Antibody mutations against a ferric uptake regulator family protein

The site posed a mixed chemical problem: a binder had to cover hydrophobic side chains on helices and loops while accommodating the acids, amides and backbone groups beside them. The target was a ferric uptake regulator family protein from Bacillaceae, possibly a single domain of it, and the binder was an antibody Fv. All structures and changes in binding described here were predicted, and none was measured.

Target sequence: MSTDEYLLFLKQNGYHITNQRRVLISFFCDRQDAELSAQQVIDHLKNTNKRISFDTVYKNLSLFVELGFLNCREDETTKTFSLNIVDSPVYY

Starting design: VH: EVQLQQSGPELVKPGASVKISCKTSGYTFTNYNMYWVKQSLGKSLEWIGGNDYLRDKATYKQFFKGKATLTVDKSSSTAYMELRSLTSEDSAVYYCARGARFLIYLFDFWGQGTSVTVSS VL: DIVMTQSQKFMSTSVGDRVSVTCKSSQNIDSYLAWYQQKPGQSPKALIYSASTRFSGVPDHFTGSGSGTDFTLTISNVQSADLAEYFCQQIITEPTTFGGGTKLEIK

The predicted pose of the binder on its target:
């Protein structure tokens, strides 16, 4: 799935395409192997000159887990997020 | 293995109603939209509408509002389409089709089709 | 509603030939186009999505191309099993709409 395909999904389901949602989706699409905490995501985004709050990032990451864009894994005290790679449908 | 198994053929008289079932297996029913498509003899495919899993409601092409009623039974992983006030124009093969996970109007799996014949 | 036009209703060809099935949309749909194959007596099966991406298991002699309003399904080295009707579909805007279909006959 490309960034544009995820954004189309949001639009088709009545979600607003905010700049943070665009940036977060593009971030994970560029890092398909990554498994990152919310703090690691924020730290990376600050390096690209973005003003962003932890609460807003966490809310959007949680939404993307709910929608199935991201997987969430928890190790005792830390939640990490990774892109959910969905296999292509099989032709019979 | 994803399967969409539709109910059998219907031969009915004008003015009657029919209810077609689409029983699913091999995937999480509530994570995908379910759609219905009409194919009249010698004609193309026409989208009727579908059940939106995120909003838990049906949507319809304008022409089919009042003709079709789309419901789901989550406990049995089954979708239903009821067609009312049947006329000869309703004679067709009807398919259920699953929307893909994220490209929601991409129909990645189809039922085998249900023939509906309306004859006087 | 977006109108999808397949200008050729019938195409006749021979095994080993190369054929192109065309599809035109009434407005820009970027690359949000799917192709389906329907063999006689069967339900449609998805072949290609996003204009050019084959479904897993689809033979590589099926190639999709195009963007915007003009799209092509190319079948190289046609086989007898390719006897089918082919439909395009725009998948960007509700209501989703299909082309009229192109029946490929194999001589």
């Amino acid at each position: 799935m490309s960034t544009d395909e995820y954004l189309l999904f949001l639009k088709q389901n009545g979600y607003h395409i905010t700049n943070q949602r665009r940036v977060l989706i593009s971030f994970f699409c560029d890092r398909q192997d990554a498994e990152l905490s919310a703090q690691q995501v924020i730290d990376h985004l600050k390096n690209t000159n973005k003003r962003i709050s932890f609460d807003t990032v966490y809310k959007n990451l949680s939404l993307f887990v709910e929608l199935g864009f991201l997987n969430c894994r928890e190790d005792e005290t830390t939640k990490t997020f990774s892109l959910n790679i969905v296999d292509s449908p099989v032709y019979y | 293995e994803v399967q969409l198994q539709q109910s059998g053929p219907e031969l009915v008289k004008p003015g009657a109603s029919v209810k077609i079932s689409c029983k699913t297996s091999g995937y999480t029913f509530t994570n995908y939209n379910m759609y219905w498509v009409k194919q009249s003899l010698g004609k193309s495919l026409e989208w009727i509408g579908g059940n939106d899993y995120l909003r838990d409601k049906a949507t319809y092409k304008q022409f089919f509002k009042g003709k079709a009623t789309l419901t789901v039974d989550k406990s049995s992983s089954t979708a239903y389409m009821e067609l009312r006030s049947l006329t000869s124009e309703d004679s067709a093969v009807y398919y259920c089709a699953r929307g893909a996970r994220f490209l929601i109007y991409l129909f990645d799996f189809w039922g085998q089709g249900t023939s509906v014949t309306v004859s006087s | 509603d977006i109108v999808m036009t397949q200008s050729q209703k019938f195409m006749s060809t021979s095994v080993g030939d190369r054929v192109s099935v065309t599809c035109k949309s009434s407005q820009n749909i970027d690359s949000y186009l799917a192709w389906y194959q329907q063999k006689p007596g069967q339900s449609p099966k998805a072949l290609i999505y996003s204009a050019s991406t084959r479904f897993s298991g689809v033979p590589d002699h099926f190639t999709g191309s195009g963007s915007g309003t003009d799209f092509t399904l190319t079948i190289s080295n046609v086989q007898s099993a390719d006897l089918a009707e082919y439909f395009c579909q725009q998948i960007i805007t509700e209501p989703t709409t299909f082309g009229g279909g192109t029946k490929l006959e194999i001589k």

Numbering is sequential along each chain and follows no antibody scheme. Binder residues are marked heavy or light. At the start, heavy CDR-H3 lay against the target's N-terminal helix and nearby loops, while light CDR-L2 and framework residues held the target's tail around Y91. Each variant was made from and compared with the baseline, the best design up to that point.

Variant 1. Heavy D52->R + light Y32->I changed a CDR-H2 aspartate that grazed target N13 and a CDR-L1 tyrosine that rested on target L8. The variant ranked about level with the baseline and was not kept. The arginine only brushed target Q12, and the isoleucine still covered target L8, suggesting that this contact did not require a ring.

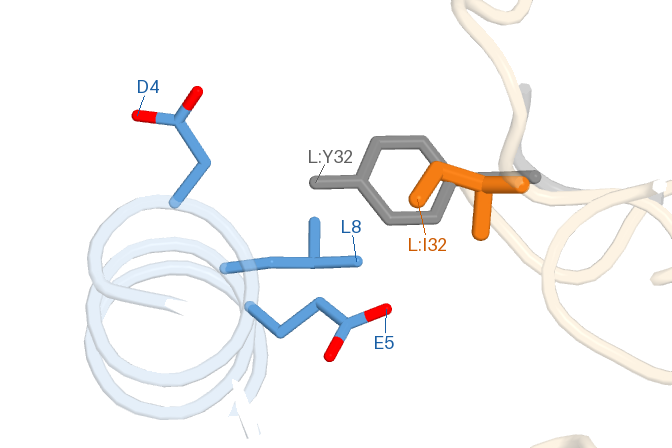
Light Y32->I beside target D4, E5 and L8, with the old side chain gray, the new one orange and target residues blue. Here and below, any dashes link polar atoms that lie close in one sampled model; a bond that most other predictions lack is treated as absent in the text.

Variant 2. Light S31->K + light I92->D replaced a CDR-L1 serine with no lasting target contact and a CDR-L3 isoleucine whose backbone hydrogen-bonded to target Q12. This was a better predicted binder and became the baseline. The aspartate kept the backbone bond, and the lysine just reached target S2 and E5. Positive charge near the acidic helix may have helped, though the mutations were not separated.

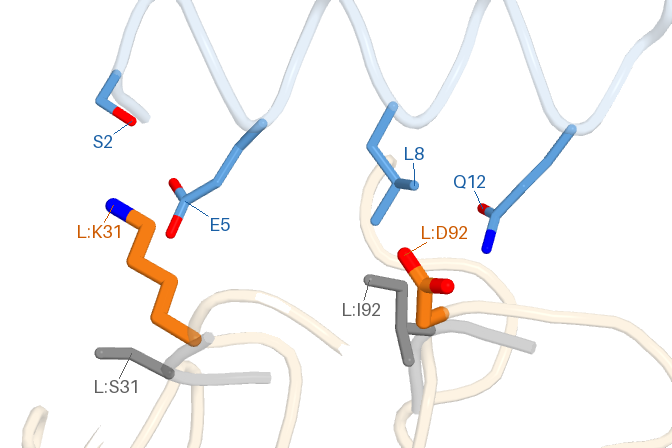
Light S31->K + light I92->D with target S2, E5, L8 and Q12.

Variant 3. Heavy F102->I altered a CDR-H3 residue packed against target M1, Y6, F9, G68, F69 and V86. It ranked higher and was carried forward. The isoleucine sat against target M1, E5, Y6 and F69. Heavy L103 and light Y49 now reached target M1, and light K31 formed a salt bridge with target E5. The smaller side chain probably let its neighbors settle closer.

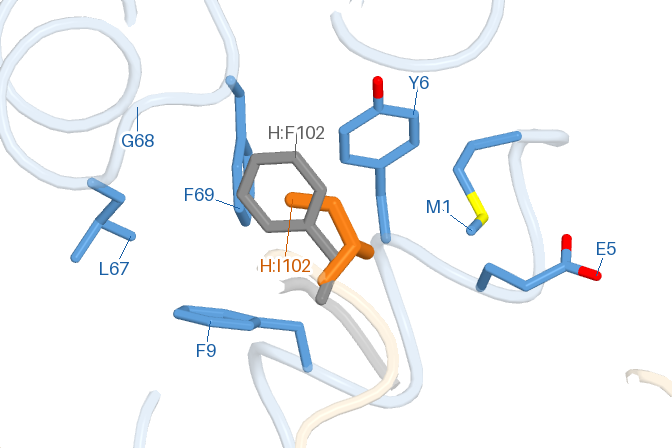
Heavy F102->I among target M1, E5, Y6, F9 and F69.

Variant 4. Heavy L103->G + light I91->F changed a CDR-H3 leucine lying on target M1 and E5 and a CDR-L3 residue whose backbone bonded to target Q12. The pair ranked far lower and was dropped. No reliable bound arrangement emerged. Glycine may have removed packing and loosened the loop, or phenylalanine may have crowded the interface.

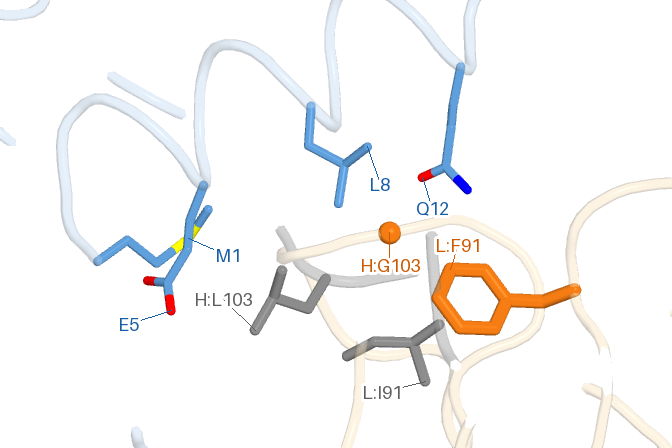
Heavy L103->G + light I91->F with target M1, E5, L8 and Q12.

Variant 5. Heavy Y32->H + light F55->V involved a CDR-H1 tyrosine at the edge of target V86 and a CDR-L2 phenylalanine on target P89. A better predicted binder resulted, and both mutations entered the baseline. The valine packed along target P89, V90 and Y91, while the histidine skimmed target D87. Heavy R101 in CDR-H3 gained hydrogen bonds to the target backbone at G68, N84 and V86, although heavy L54 left target N13. Either mutation could have improved the fit against these loops.

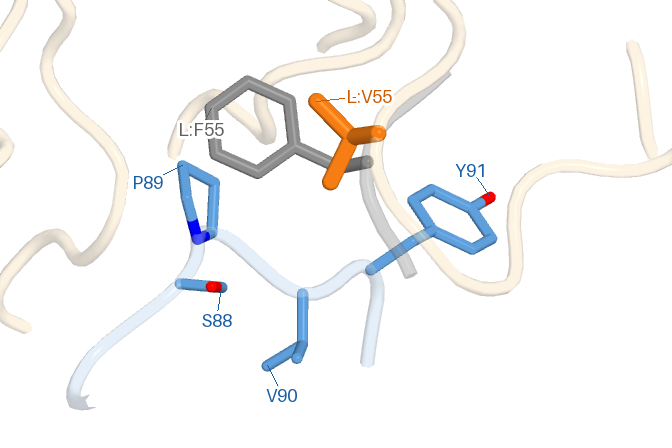
Light F55->V beside target S88, P89, V90 and Y91.

Variant 6. Heavy I104->R + light D92->E replaced a CDR-H3 isoleucine touching target F9 and Q12 and the aspartate whose backbone bonded to target Q12. The ranking hardly moved, so the baseline stood. The arginine gave up target F9, kept Q12 and hydrogen-bonded to N13, perhaps an even trade. The glutamate preserved the backbone bond.

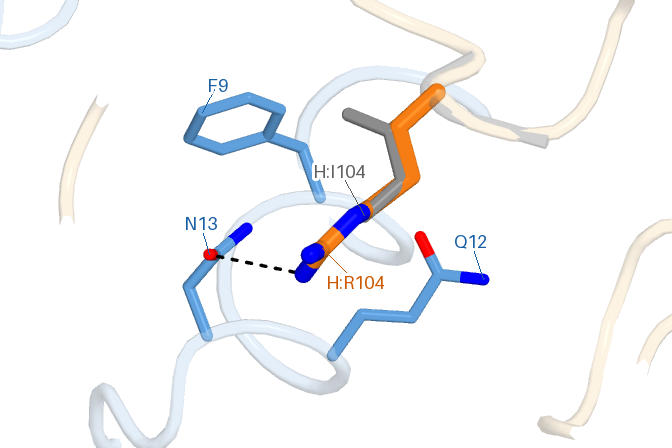
Heavy I104->R near target F9, Q12 and N13.

Variant 7. Heavy Y53->I + heavy I102->V changed a CDR-H2 tyrosine that brushed target L67 and the isoleucine on target M1, E5, Y6 and F69. This was a far poorer predicted binder and was discarded. The valine missed target F69, and heavy I53 had no stable contact. Heavy L54 also lost target F9 and L67, and heavy R101 lost target G68. Shrinking both side chains apparently undid the packing across this patch.

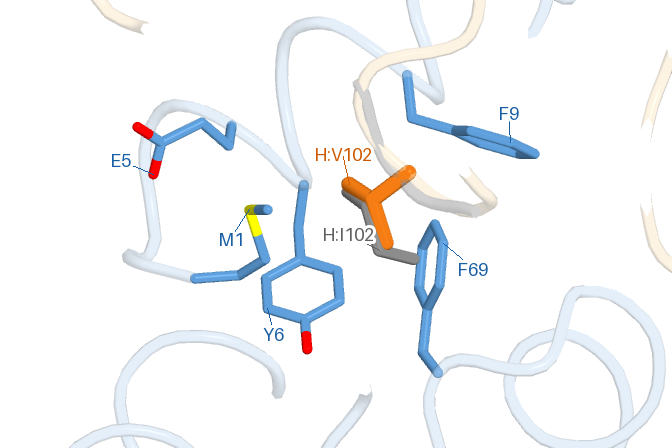
Heavy I102->V among target M1, E5, Y6, F9 and F69.

Variant 8. Heavy L103->N + light Y49->L altered the leucine on target M1 and E5 and a framework tyrosine also on target M1. The variant ranked far below the baseline, which was retained. Its placement was too uncertain to assign contacts. A polar amide and a missing ring plausibly left the target methionine poorly covered.

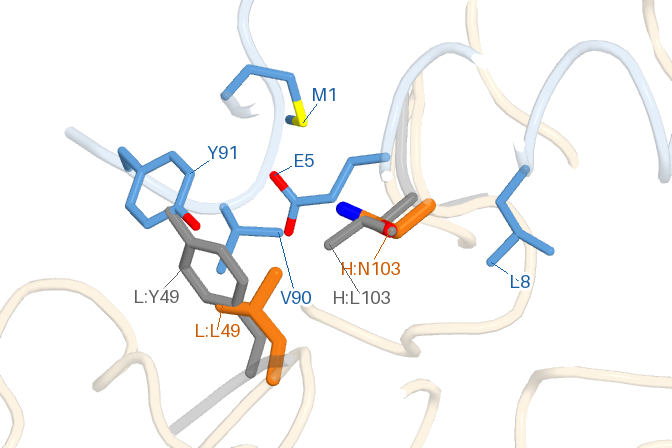
Heavy L103->N + light Y49->L with target M1, E5, L8, V90 and Y91.

Variant 9. Heavy D108->Q + light S50->V replaced a CDR-H3 aspartate against target P89 and a CDR-L2 serine hydrogen-bonded to target E5. It ranked lower and was set aside. Both new residues made only glancing contacts, although light Y32 picked up a bond to target E5. Heavy R101, L106 and F109 lost target V86, P89 and Y92, respectively. The missing hydroxyl or the looser hold on the tail could have been responsible.

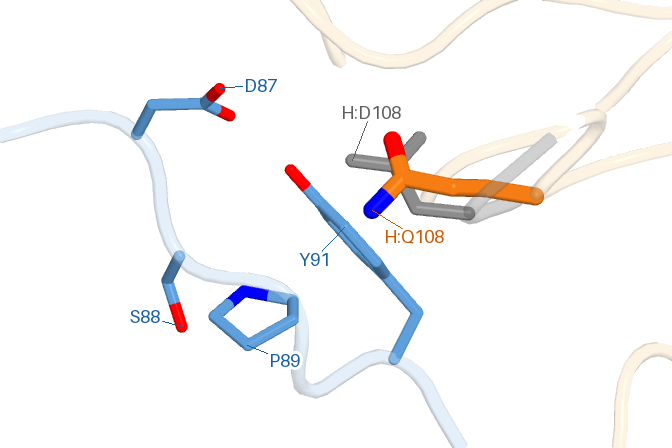
Heavy D108->Q beside target D87, S88, P89 and Y91.

Variant 10. Heavy I102->P exchanged the isoleucine contacting target M1, E5, Y6 and F69. The result was a poorer predicted binder, and isoleucine stayed. Proline touched target F9 in place of F69. Heavy R101 lost its bonds to target N84 and V86, and heavy I104 left target Q12. Proline's constrained backbone probably reshaped the loop on both sides.

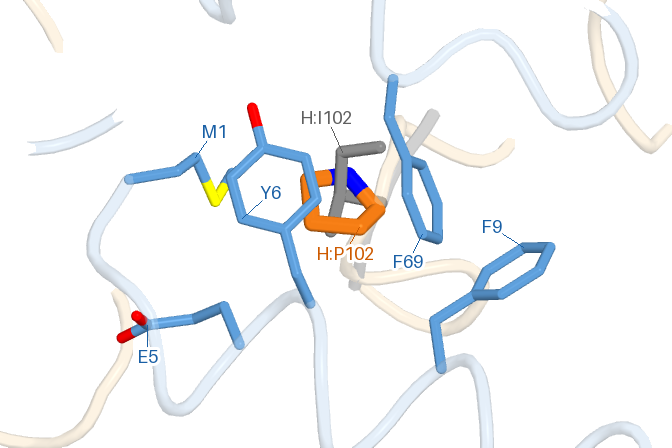
Heavy I102->P with target M1, E5, Y6, F9 and F69.

Variant 11. Light Y32->F changed the tyrosine that covered target L8 and by then hydrogen-bonded to the backbone of target D4. Predicted binding was essentially unchanged, and the baseline kept tyrosine. Phenylalanine packed against target D4, E5 and L8, and light K31 bonded to target S2. These gains may have offset the loss of the hydroxyl, of heavy L54 packing on target L67, and of heavy R101 bonds to target G68 and N84.

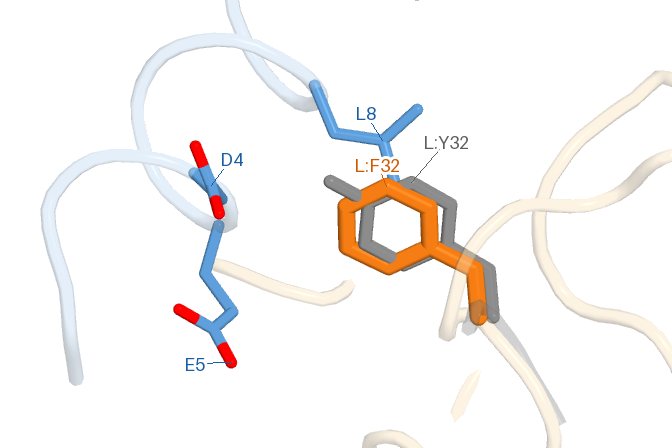
Light Y32->F beside target D4, E5 and L8.

Variant 12. Light K31->M replaced the lysine that formed salt bridges with target D4 and E5. This variant ranked lower and was not adopted. Methionine only grazed target S2, D4 and E5, while heavy R101 lost target V86 and heavy I102 lost target E5. Because methionine is similarly long and flexible but neutral, the charge was probably what mattered.

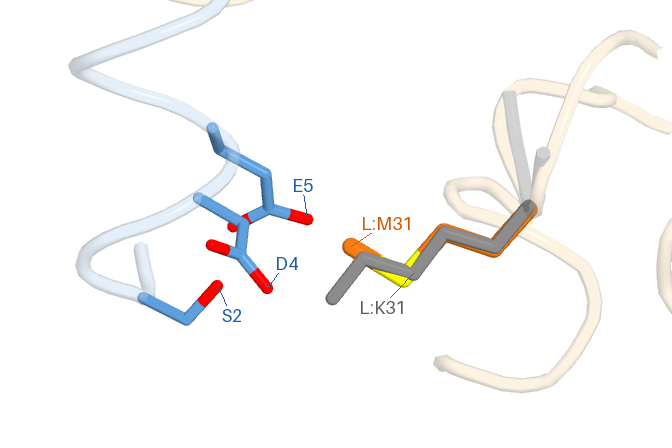
Light K31->M near target S2, D4 and E5.

Variant 13. Heavy L103->I + light D92->Y changed the leucine on target M1 and E5 and the aspartate with a backbone bond to target Q12. The pair roughly tied with the baseline and was left out. The old contacts at both positions survived, and the tyrosine added packing on target L8 and a hydrogen bond to target K11. However, light Y49 lost target M1, and heavy I102 traded target E5 for F9, possibly canceling any benefit.

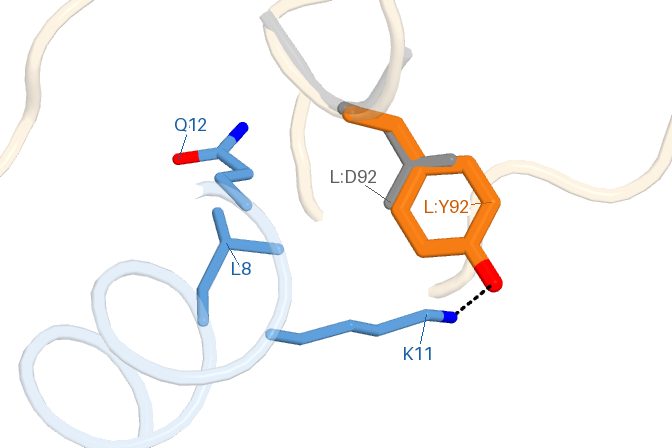
Light D92->Y with target L8, K11 and Q12.

Variant 14. Heavy D52->N converted a CDR-H2 acid, which had no persistent target contact in this baseline, into an amide. It ranked about the same, and aspartate remained. The asparagine hydrogen-bonded to target N13, while heavy R101 lost its bond to target V86. A new polar contact often gains little because it replaces bonds to water, which may have applied here.

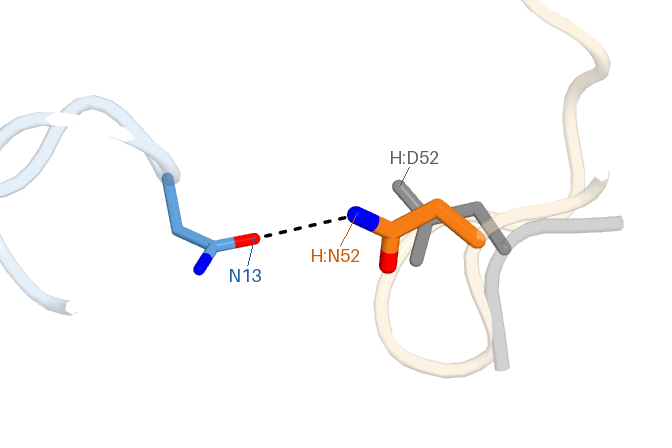
Heavy D52->N beside target N13.

Variant 15. Heavy I102->R + light Y49->V replaced the isoleucine against target M1, E5, Y6 and F69 and the framework tyrosine on target M1. The combination was a much poorer predicted binder and was rejected. The complex could not be modelled with confidence. A long, charged side chain in a mostly hydrophobic patch was one likely cause, and reduced cover for target M1 was another.

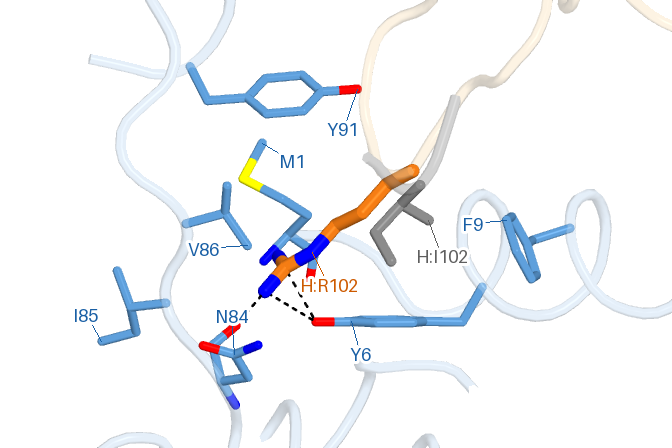
Heavy I102->R with target M1, Y6, F9, N84 and V86.

Variant 16. Heavy H32->Y + light K31->S restored the starting residues where histidine skimmed target D87 and lysine paired with target D4 and E5. It ranked below the baseline, which stayed in place. The serine made no lasting contact, and the tyrosine brushed target V86. Heavy R101 lay against target V86 but lost its bonds to the target backbone. The missing charge probably contributed, as in variant 12. The histidine may have helped position heavy R101, but its effect was never isolated.

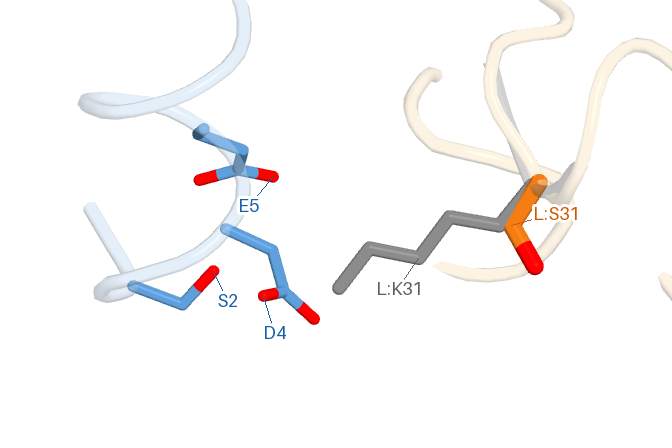
Light K31->S near target S2, D4 and E5.

Variant 17. Heavy Y105->W + light Y32->F changed a CDR-H3 tyrosine resting on target Q12 and the CDR-L1 tyrosine contacting target D4 and L8. This was a poorer predicted binder and was not kept. The tryptophan scarcely reached target Q12. The phenylalanine's contacts and the losses at heavy L54 and R101 resembled those in variant 11. Since light Y32->F alone had been neutral, the bulkier tryptophan was the likely cause, at least in this pairing.

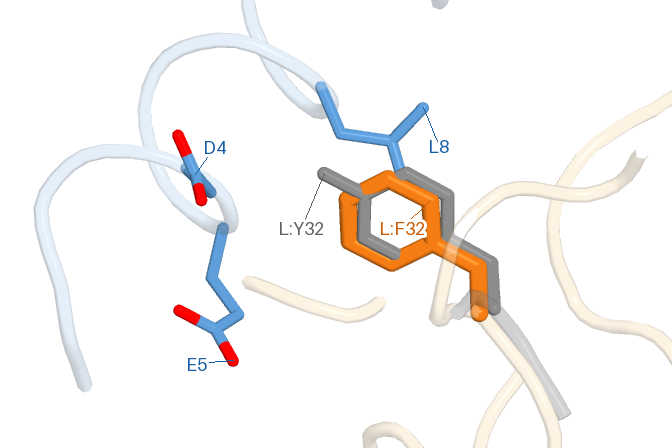
Light Y32->F with target D4, E5 and L8.

The best design overall was variant 5, which carried light S31->K + light I92->D + heavy F102->I + heavy Y32->H + light F55->V. It ranked far higher than the start, and its interface was predicted with confidence.

Final design: VH: EVQLQQSGPELVKPGASVKISCKTSGYTFTNHNMYWVKQSLGKSLEWIGGNDYLRDKATYKQFFKGKATLTVDKSSSTAYMELRSLTSEDSAVYYCARGARILIYLFDFWGQGTSVTVSS VL: DIVMTQSQKFMSTSVGDRVSVTCKSSQNIDKYLAWYQQKPGQSPKALIYSASTRVSGVPDHFTGSGSGTDFTLTISNVQSADLAEYFCQQIDTEPTTFGGGTKLEIK

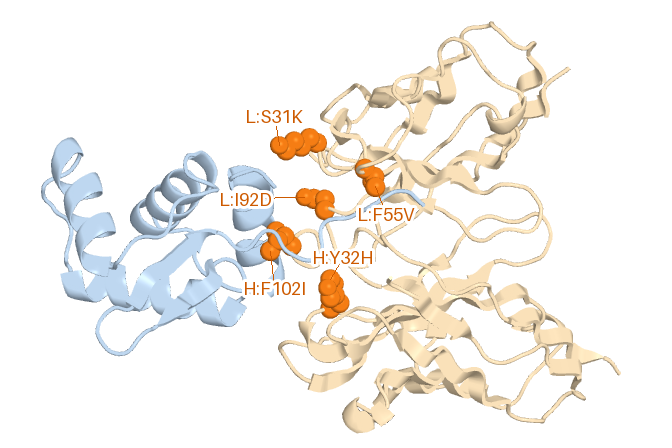
The whole final complex, with the target pale blue, the binder pale orange and the side chains that differ from the start as orange spheres.

For this target, the predictions favored compact hydrophobic packing around target M1, Y6 and F69, with a positive charge beside target D4 and E5. The clearest evidence was for isoleucine at heavy 102, which outranked phenylalanine and proline, and lysine at light 31, which outranked methionine. Paired mutations gave less direct support for leucine or isoleucine at heavy 103, tyrosine at heavy 105 and light 49, and serine at light 50. Light V55 along the target's tail and heavy H32 were favored as a pair. With them came bonds from heavy R101 to the target backbone, though some of those could be lost at no predicted cost.

Heavy 52 and 104 and light 32 and 92 tolerated the substitutions tried, and extra contacts there brought no predicted gain. The changes to avoid were proline at heavy 102 and loss of the charge at light 31. The predictions also strongly disfavored the pairs that put valine or arginine at heavy 102, or glycine or asparagine at heavy 103.